An antibody Fv against an Aeromonas AlpA family phage regulatory protein

A tryptophan on one of the target's helices, flanked by arginines and lysines, is the landmark of this site, which continues through a proline-containing loop into a short strand. The target is an AlpA family phage regulatory protein from Aeromonas, and the binder is an antibody Fv. All structures and outcomes described here are a structural model's predictions, plausible but not verified by experiment.

Target sequence: MSQTAQLIDQNGLCHKLAISRPTLWRRRKDDPAFPKPIFIGPRAVRFCLADVEAYIEHLAAKGGRK

Starting design: VH: QVQLQESGPGLVKPSETLSLTCTVSGGSISFSNFFWGWIRQPPGKGLEWIGSIYYSGSTNYNPSLKSRVTISVDTSKNQFSLKMNSMTAADTAVYYCARSPVYTTLLGLESFPLFIVYWGQGTLVTVSS VL: QSALTQPPSVSGAPGQRVAISCTGSSANIGANNFVHWYQQLPRTAPKLLIYGSDDRDSGVPDRFSGSQSGTSASLVITGLQPEDEADYFCQSYDPSLSALVFGTGTKVTVL

This is the structural model for those sequences.
């Protein structure tokens, strides 16, 4: 079953990651694992939900459960 | 914290080739989230974008300079470089290396670098006989 | 080669408001492309100040704000401080030139 592409904006990403806008920006500029923003038109930037979910799994793995 | 440092000759004779290197520390040039670029600023004047490179070797050049500019990456040294042929007095400037974020499109292609987040300290290059 | 137009200088007393205009064309700012702003303190490299037309970089005080409308953008500094004395450059992307384009620069003087 192919995954349905869904896009969220910066506010939705902050909500999903439970982080502030300043923290989101620091991640965007410095974290090489951070989801690449998608340019969908003039001044219109989104994030793919599947990439965001993969990033959440990445963060969970780094946090360690052992 | 990522740091960018330009190196190369401060003096170039007319018609010669400028060769500059940017050494990246505190981060990897191979990360797919970044473009690496060169910008210059003639003394007392504005900024001009020269070009940028992705770690894969894919380049974008300012069309006004493209015929004499080559940007390259050496991932083993964590460096990228600028060569500019046929230097003239008009090319006297401070040269900056830079890091920009990557954007993509709905097709998954990497987009053009749109702005600069980190700048190097700059190196003055004087073209004089 | 093409540049966005900025006033060469603006000035204000400490505590005052100054505004810096950045005027482009239908091909860049008028096509709704983002406008970014850089601060260049004397004898230093430029530093990102505003990205995406109205968002501040980390550590930038909220007395700096950006906006964009039509073919123009504006940087506003409220509560002007002596350390704000610098050159300010706007920047956008111009798809007709396939190039990043910078403004001509504005020197802010604090009186």
């Amino acid at each position: 079953m192919s995954q349905t592409a869904q896009l969220i904006d910066q506010n939705g990403l902050c909500h999903k990651l439970a982080i502030s806008r300043p923290t989101l920006w620091r991640r965007r500029k410095d974290d090489p694992a951070f989801p690449k923003p998608i340019f969908i038109g003039p001044r219109a930037v989104r994030f793919c939900l599947a990439d965001v979910e993969a990033y959440i799994e990445h963060l969970a793995a780094k946090g360690g459960r052992k | 914290q990522v740091q960018l440092q330009e190196s190369g000759p401060g003096l170039v004779k007319p018609s010669e080739t400028l060769s500059l290197t940017c050494t990246v520390s505190g981060g990897s040039i191979s990360f797919s989230n970044f473009f690496w670029g060169w910008i210059r600023q003639p003394p007392g004047k504005g900024l001009e974008w020269i070009g940028s490179i992705y770690y894969s070797g894919s380049t974008n050049y300012n069309p006004s300079l493209k015929s004499r500019v080559t940007i390259s990456v050496d991932t083993s040294k964590n460096q990228f470089s600028l060569k500019m042929n046929s230097m003239t007095a008009a090319d006297t400037a401070v040269y900056y290396c830079a890091r920009s974020p990557v954007y993509t499109t709905l097709l998954g292609l990497e987009s053009f670098p749109l702005f600069i987040v980190y700048w190097g300290q700059g190196t003055l290059v004087t073209v004089s006989s | 080669q093409s540049a966005l137009t900025q006033p060469p200088s603006v000035s204000g007393a400490p505590g005052q408001r100054v505004a810096i205009s950045c005027t482009g064309s239908s091909a860049n700012i008028g096509a709704n492309n983002f406008v970014h702003w850089y601060q260049q303190l004397p004898r230093t490299a430029p530093k990102l100040l505003i990205y995406g037309s109205d968002d501040r970089d980390s550590g930038v005080p909220d007395r700096f704000s950006g906006s964009q409308s039509g073919t123009s953008a504006s940087l506003v500094i409220t509560g002007l401080q002596p350390e704000d004395e610098a050159d300010y450059f706007c920047q956008s992307y111009d798809p007709s030139l396939s190039a990043l384009v910078f403004g001509t620069g504005t020197k802010v003087t604090v009186l």

HC and LC mark the binder's heavy and light chains, each numbered sequentially along the sequence shown. At the start, CDR-H1 meets the target loop around Pro32, CDR-H3 reaches from target Trp25 to the strand at Phe39, and the LC faces target Arg21, Trp25, Lys29 and Arg43. Each step is made on the best design so far and compared with it.

Step 1. With HC Phe112Thr + LC Tyr51Phe, the design is more likely to bind, by the model, and both mutations are carried forward. HC position 112, in CDR-H3, has no steady contact with the target before or after. LC position 51, in the framework, packs against target Trp25 with either ring, so that contact does not need the hydroxyl. Elsewhere, HC Tyr54 gains a hydrogen bond to target Lys36. A plain phenyl ring may suit the indole better, but neither mutation can be credited alone.

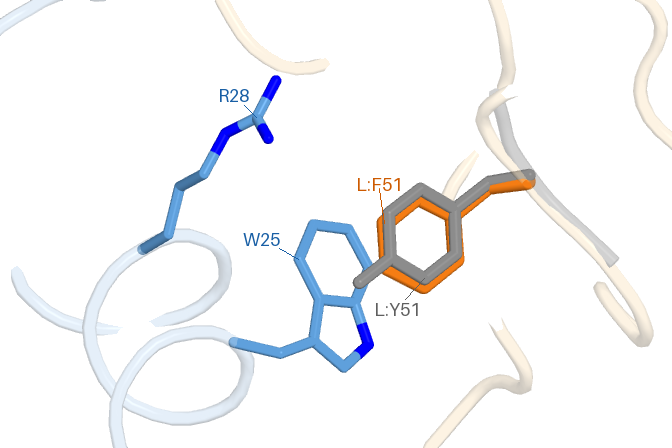
LC Tyr51Phe beside target Trp25 and Arg28, with the old side chain in gray, the new one in orange and the target's residues in blue. Throughout, dashed lines are the polar contacts of just the one model drawn; only those that persist from model to model count as bonds in the text.

Step 2. HC Thr104Asp makes predicted binding much less likely and is dropped. The CDR-H3 threonine rests against target Lys36 while its backbone hydrogen-bonds to the backbone of target Pro37 and Phe39. Aspartate keeps the backbone pairing but loses the packing, and forms no salt bridge with the lysine. Neighboring HC Tyr103 also loses its hold on target Arg28 and Val45. A beta-branched side chain probably supports this strand-like stretch better than a carboxylate does.

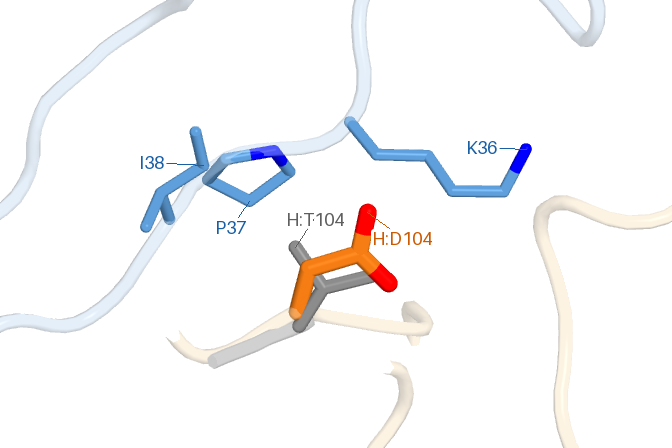
HC Thr104Asp with target Lys36, Pro37 and Ile38.

Step 3. HC Ser32Gly + HC Trp36Gly leaves the design far less likely to bind in the model, and neither is kept. In CDR-H1, the serine only grazes target Lys36, the glycine replacing it only grazes target Pro32, and position 36 has no steady target contact either way. Yet HC Phe34 comes off target Pro32, and HC Arg99 loses its salt bridge with target Asp30. The glycines may loosen the loop, particularly if the tryptophan supports the fold from within.

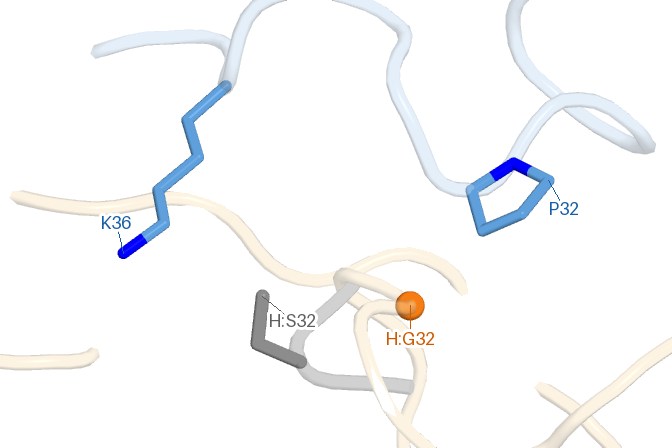
HC Ser32Gly near target Pro32 and Lys36.

Step 4. The model rates LC Phe51Trp as less likely to bind, so phenylalanine stays. The larger framework ring still lies against target Trp25 and now also reaches target Arg28. The extra contact brings no benefit, perhaps because an indole is too bulky to settle well in this space.

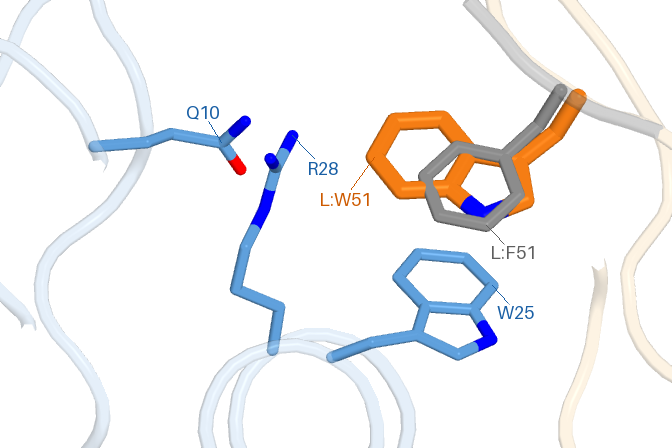
LC Phe51Trp with target Gln10, Trp25 and Arg28.

Step 5. After HC Thr105Ala + LC Asp57Glu, binding is much less likely by the model, and the pair is discarded. HC Thr105, in CDR-H3, only brushes target Ile38 and Phe39. LC Asp57, in CDR-L2, hydrogen-bonds to target Trp25 and forms a salt bridge with target Lys29. The mutant cannot be placed on the target with confidence, so its contacts are unknown. Glutamate might overreach a spot that fits aspartate, or alanine might unsettle CDR-H3.

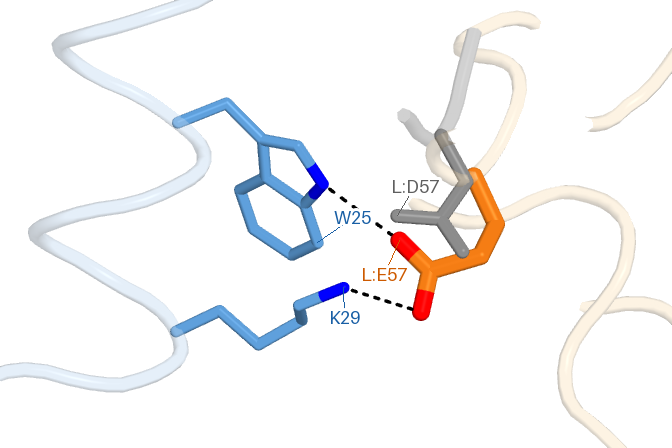
LC Asp57Glu with target Trp25 and Lys29.

Step 6. HC Phe31Trp is more likely to bind, according to the model, and joins the best design so far. This CDR-H1 position packs against target Pro32 before and after. Proline rings sit well on aromatic faces, and the broader indole probably covers this one more fully. As the only mutation in the step, it accounts for the gain.

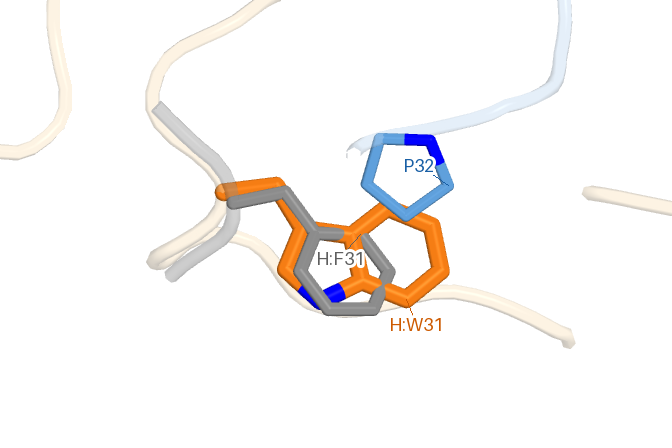
HC Phe31Trp next to target Pro32.

Step 7. HC Tyr118His lowers the predicted likelihood of binding and is not kept. The tyrosine, at the end of CDR-H3, both packs against target Asp30 and hydrogen-bonds to it, whereas histidine makes only marginal contact. HC Phe34 also loses target Asp30, and HC Asn33 loses its hydrogen bond to the backbone of target Phe34. Histidine seems too short to stand in for the phenol.

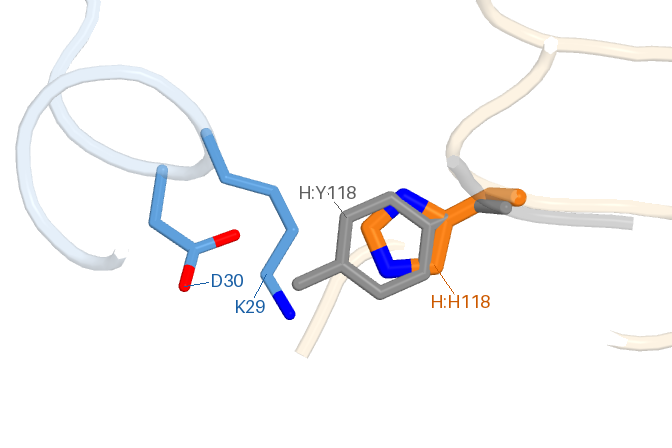
HC Tyr118His with target Lys29 and Asp30.

Step 8. With HC Ser32Trp, the model finds binding far less likely, and serine is retained. In the best design so far, this CDR-H1 serine has a backbone-mediated hydrogen bond with target Lys36. Tryptophan instead packs on that lysine and hydrogen-bonds to the backbone of target Pro32. In exchange, HC Asn33 loses its bonds to the backbone of target Pro32 and Phe34, and HC Tyr54 loses its bond to target Lys36. The bulky ring appears to displace its neighbors.

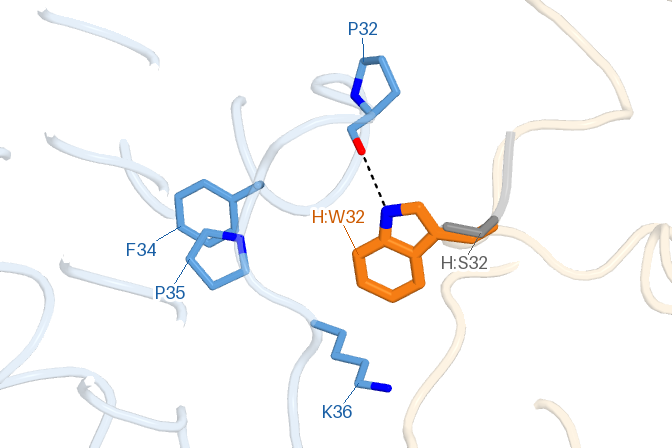
HC Ser32Trp with target Pro32, Phe34, Pro35 and Lys36.

Step 9. HC Asn33Gly + HC Thr104Val gives a design that is less likely to bind, by the model, and both are dropped. The CDR-H1 asparagine packs on target Pro32 and hydrogen-bonds to the backbone of target Asp31, Pro32 and Phe34. Glycine does none of this and merely grazes target Lys36. Valine, shaped like threonine, preserves the CDR-H3 backbone pairing and the packing on target Lys36, and adds target Ile38. The contacts point to the missing asparagine as the cost, although valine is not tested alone.

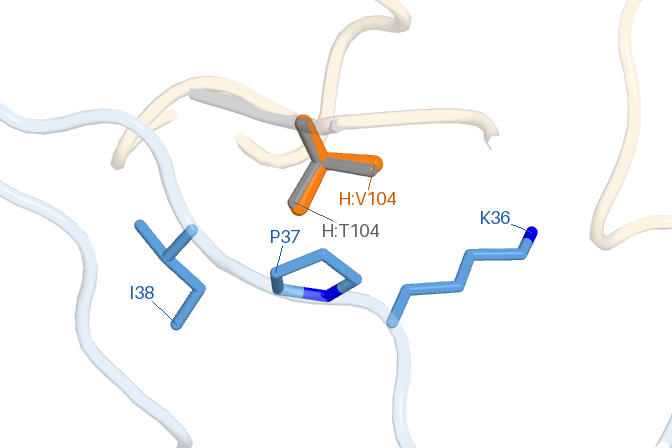
HC Thr104Val with target Lys36, Pro37 and Ile38.

Step 10. LC Ser58Asp is about as likely to bind as the best design so far, by the model, and is not adopted. The CDR-L2 serine hydrogen-bonds to target Lys29, while aspartate packs against target Arg26 and forms a salt bridge with it. One polar partner is traded for another, apparently at equal value.

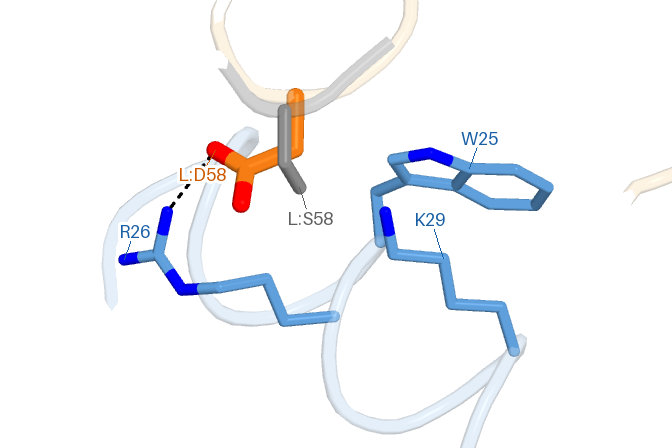
LC Ser58Asp with target Trp25, Arg26 and Lys29.

Step 11. Predicted binding becomes less likely with HC Tyr103Val + HC Leu106Ile, so this CDR-H3 pair is set aside. The tyrosine hydrogen-bonds to target Arg28 and packs on target Pro37 and Val45, whereas valine packs only on target Phe39. The leucine covers target Ile38 and Ile40, but isoleucine keeps only Ile38. HC Asn33 also loses its bond to the backbone of target Phe34. Either mutation could be responsible, since both give up contacts.

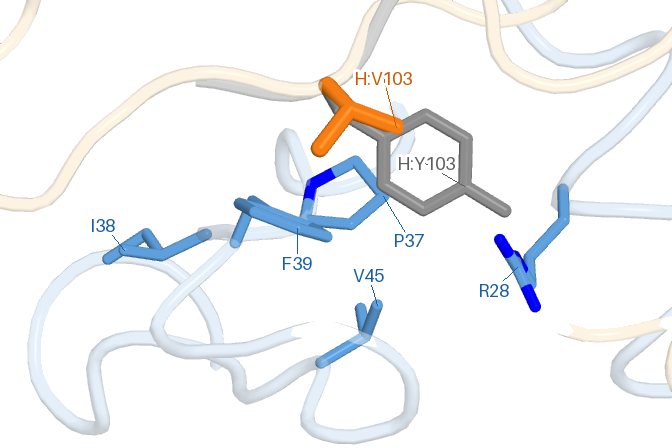
HC Tyr103Val with target Arg28, Pro37, Ile38, Phe39 and Val45.

Step 12. HC Tyr103Asn + LC Ser53Asp is more likely to bind in the model's view, and becomes the best design so far. Like valine, asparagine gives up the tyrosine's contacts and packs on target Phe39, so those contacts are not indispensable. In CDR-L2, a serine that scarcely reaches target Arg43 becomes an aspartate that forms a salt bridge with it. HC Asn33 gains a hydrogen bond to target Lys36 as HC Tyr54 loses its own. The new charge pair is a plausible source of the gain, but it is not isolated.

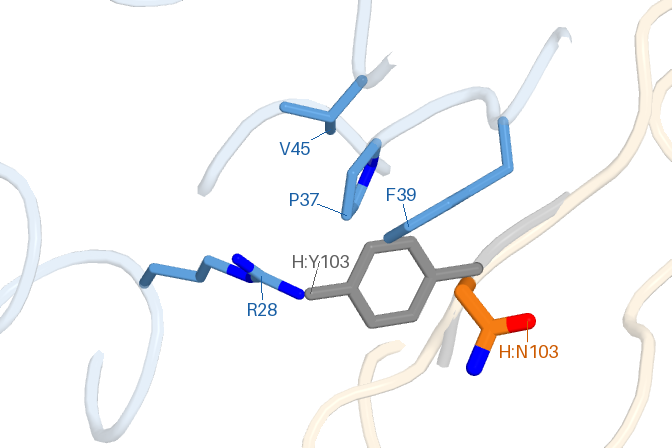
HC Tyr103Asn with target Arg28, Pro37, Phe39 and Val45.

Step 13. HC Ser32Asp + LC Phe51Ile comes out less likely to bind in the model and is not carried forward. In CDR-H1, a hydrogen bond to target Lys36 becomes a salt bridge. In the LC framework, isoleucine still touches target Trp25, but LC Gln68 loses its hydrogen bond to target Arg43. Isoleucine may match the flat indole poorly, or aspartate may fit the loop badly despite its charge.

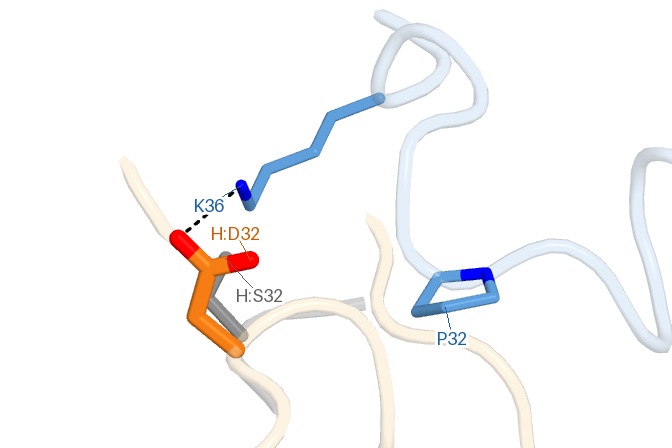
HC Ser32Asp with target Pro32 and Lys36.

Step 14. By the model, HC Pro101Glu is much less likely to bind, and proline stays. The CDR-H3 proline hardly contacts target Arg28, while glutamate forms a salt bridge with it and packs on target Trp25. HC Tyr54, Leu106 and Tyr118 also gain contacts, with target Lys36, Leu7 and Lys29 respectively. However, HC Ser32 and Asn33 lose their hydrogen bonds to target Lys36, and HC Asn33 comes off target Pro32. The proline probably holds CDR-H3 in a shape that lets the other loops seat properly.

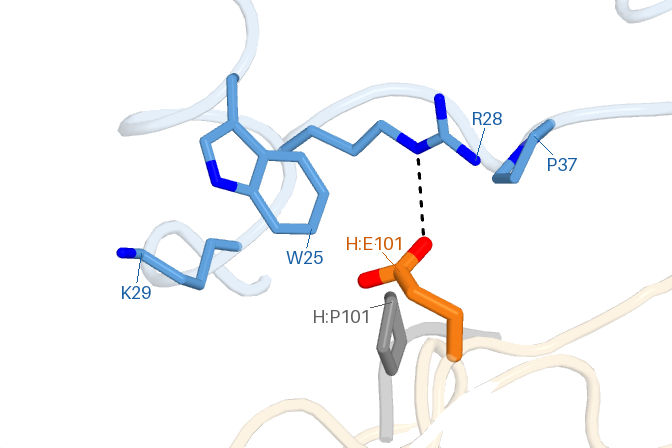
HC Pro101Glu with target Trp25, Arg28, Lys29 and Pro37.

Step 15. HC Asn33Ser + LC Asp53Trp sharply reduces the modelled likelihood of binding, and both are rejected. In CDR-H1, serine packs on target Pro32 and bonds to its backbone, but lacks the asparagine's hydrogen bonds to target Lys36 and the backbone of Asp31 and Phe34. In CDR-L2, tryptophan packs on target Arg43 in place of the salt bridge, and LC Gln68 loses its bond to that arginine. Both sites lose polar interactions, so the cost cannot be assigned to one.

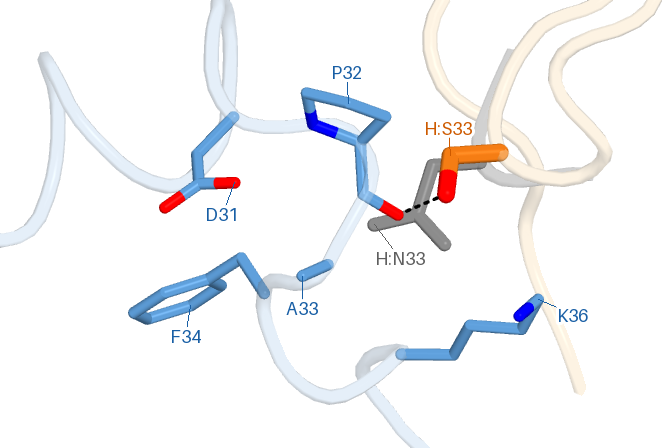
HC Asn33Ser with target Asp31, Pro32, Ala33, Phe34 and Lys36.

Step 16. With HC Val117Ile + LC Phe51Tyr, the design is less likely to bind, the model predicts, and neither is kept. Isoleucine in CDR-H3 packs on target Trp25 and Lys29 as valine does, and the restored framework tyrosine still meets Trp25. Farther away, HC Asn33 loses its bond to target Lys36, and HC Phe34 leaves target Pro32. The direct contacts do not explain the result, though slight crowding around the target tryptophan is possible.

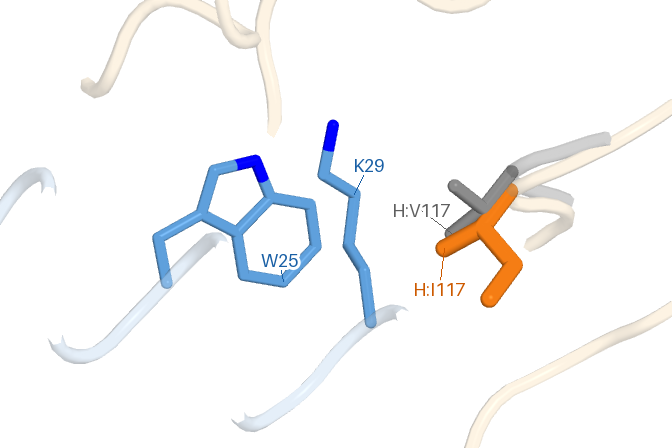
HC Val117Ile with target Trp25 and Lys29.

Step 17. HC Asn33Leu is far less likely to bind, by the model, and is dropped. Leucine packs on target Pro32, Phe34 and Lys36, but its side chain cannot make the asparagine's hydrogen bonds. HC Ser32 and Val102 also lose target Lys36, and HC Phe34 loses target Pro32. The two side chains are similar in size, so this lone mutation suggests that the amide is what suits the target loop, in line with the glycine and serine variants.

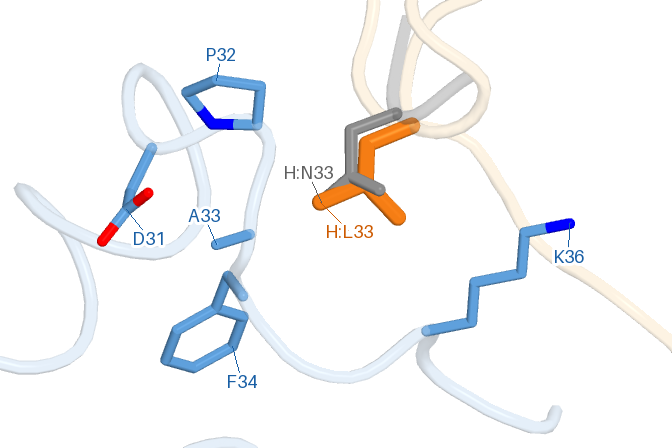
HC Asn33Leu with target Asp31, Pro32, Ala33, Phe34 and Lys36.

The best design overall comes from step 12 and carries HC Phe31Trp + HC Tyr103Asn + HC Phe112Thr + LC Tyr51Phe + LC Ser53Asp. By the model, it is much more likely to bind than the starting design, and its interface is predicted with confidence.

Final design: VH: QVQLQESGPGLVKPSETLSLTCTVSGGSISWSNFFWGWIRQPPGKGLEWIGSIYYSGSTNYNPSLKSRVTISVDTSKNQFSLKMNSMTAADTAVYYCARSPVNTTLLGLESTPLFIVYWGQGTLVTVSS VL: QSALTQPPSVSGAPGQRVAISCTGSSANIGANNFVHWYQQLPRTAPKLLIFGDDDRDSGVPDRFSGSQSGTSASLVITGLQPEDEADYFCQSYDPSLSALVFGTGTKVTVL

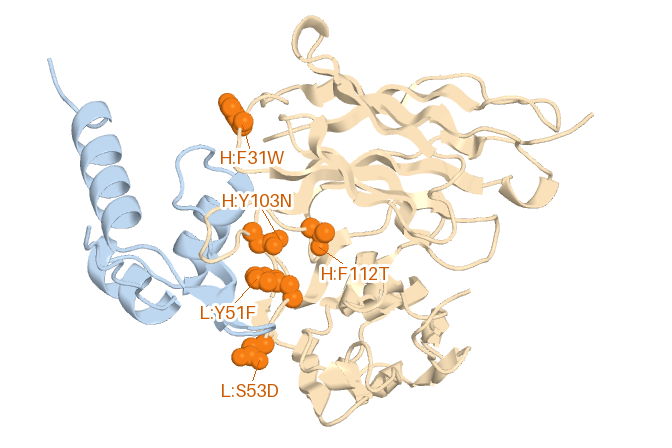
The whole final complex, with the target in pale blue, the binder in pale orange and the side chains that differ from the start as orange spheres.

Against the target loop from Asp30 to Lys36, the predictions favor a broad aromatic at HC 31, a small serine at HC 32 and an asparagine at HC 33 to hydrogen-bond with the backbone. Target Asp30 is held by HC Arg99 and by a tyrosine at HC 118. Along the target strand, they favor threonine at HC 104 for packing and backbone pairing, with HC Leu106 covering Ile38 and Ile40 and HC Asn103 resting on Phe39.

Around target Trp25, the favored design uses moderately sized nonpolar side chains: LC Phe51, HC Phe115 and HC Val117. It meets the basic residues with CDR-L2 aspartates, LC 53 for target Arg43, LC 55 for Arg21 and LC 57 for Lys29, while LC 58 accepts serine or aspartate.

The predictions argue against tryptophan at HC 32 or LC 51, leucine at HC 33, aspartate at HC 104, histidine at HC 118 and glutamate in place of HC Pro101. Glycines in CDR-H1 also appear unfavorable, though they are tried only alongside other mutations. Although the site is rich in positive charge, a new salt bridge is not enough by itself, and is best avoided where it costs loop shape or the hydrogen bonds of CDR-H1.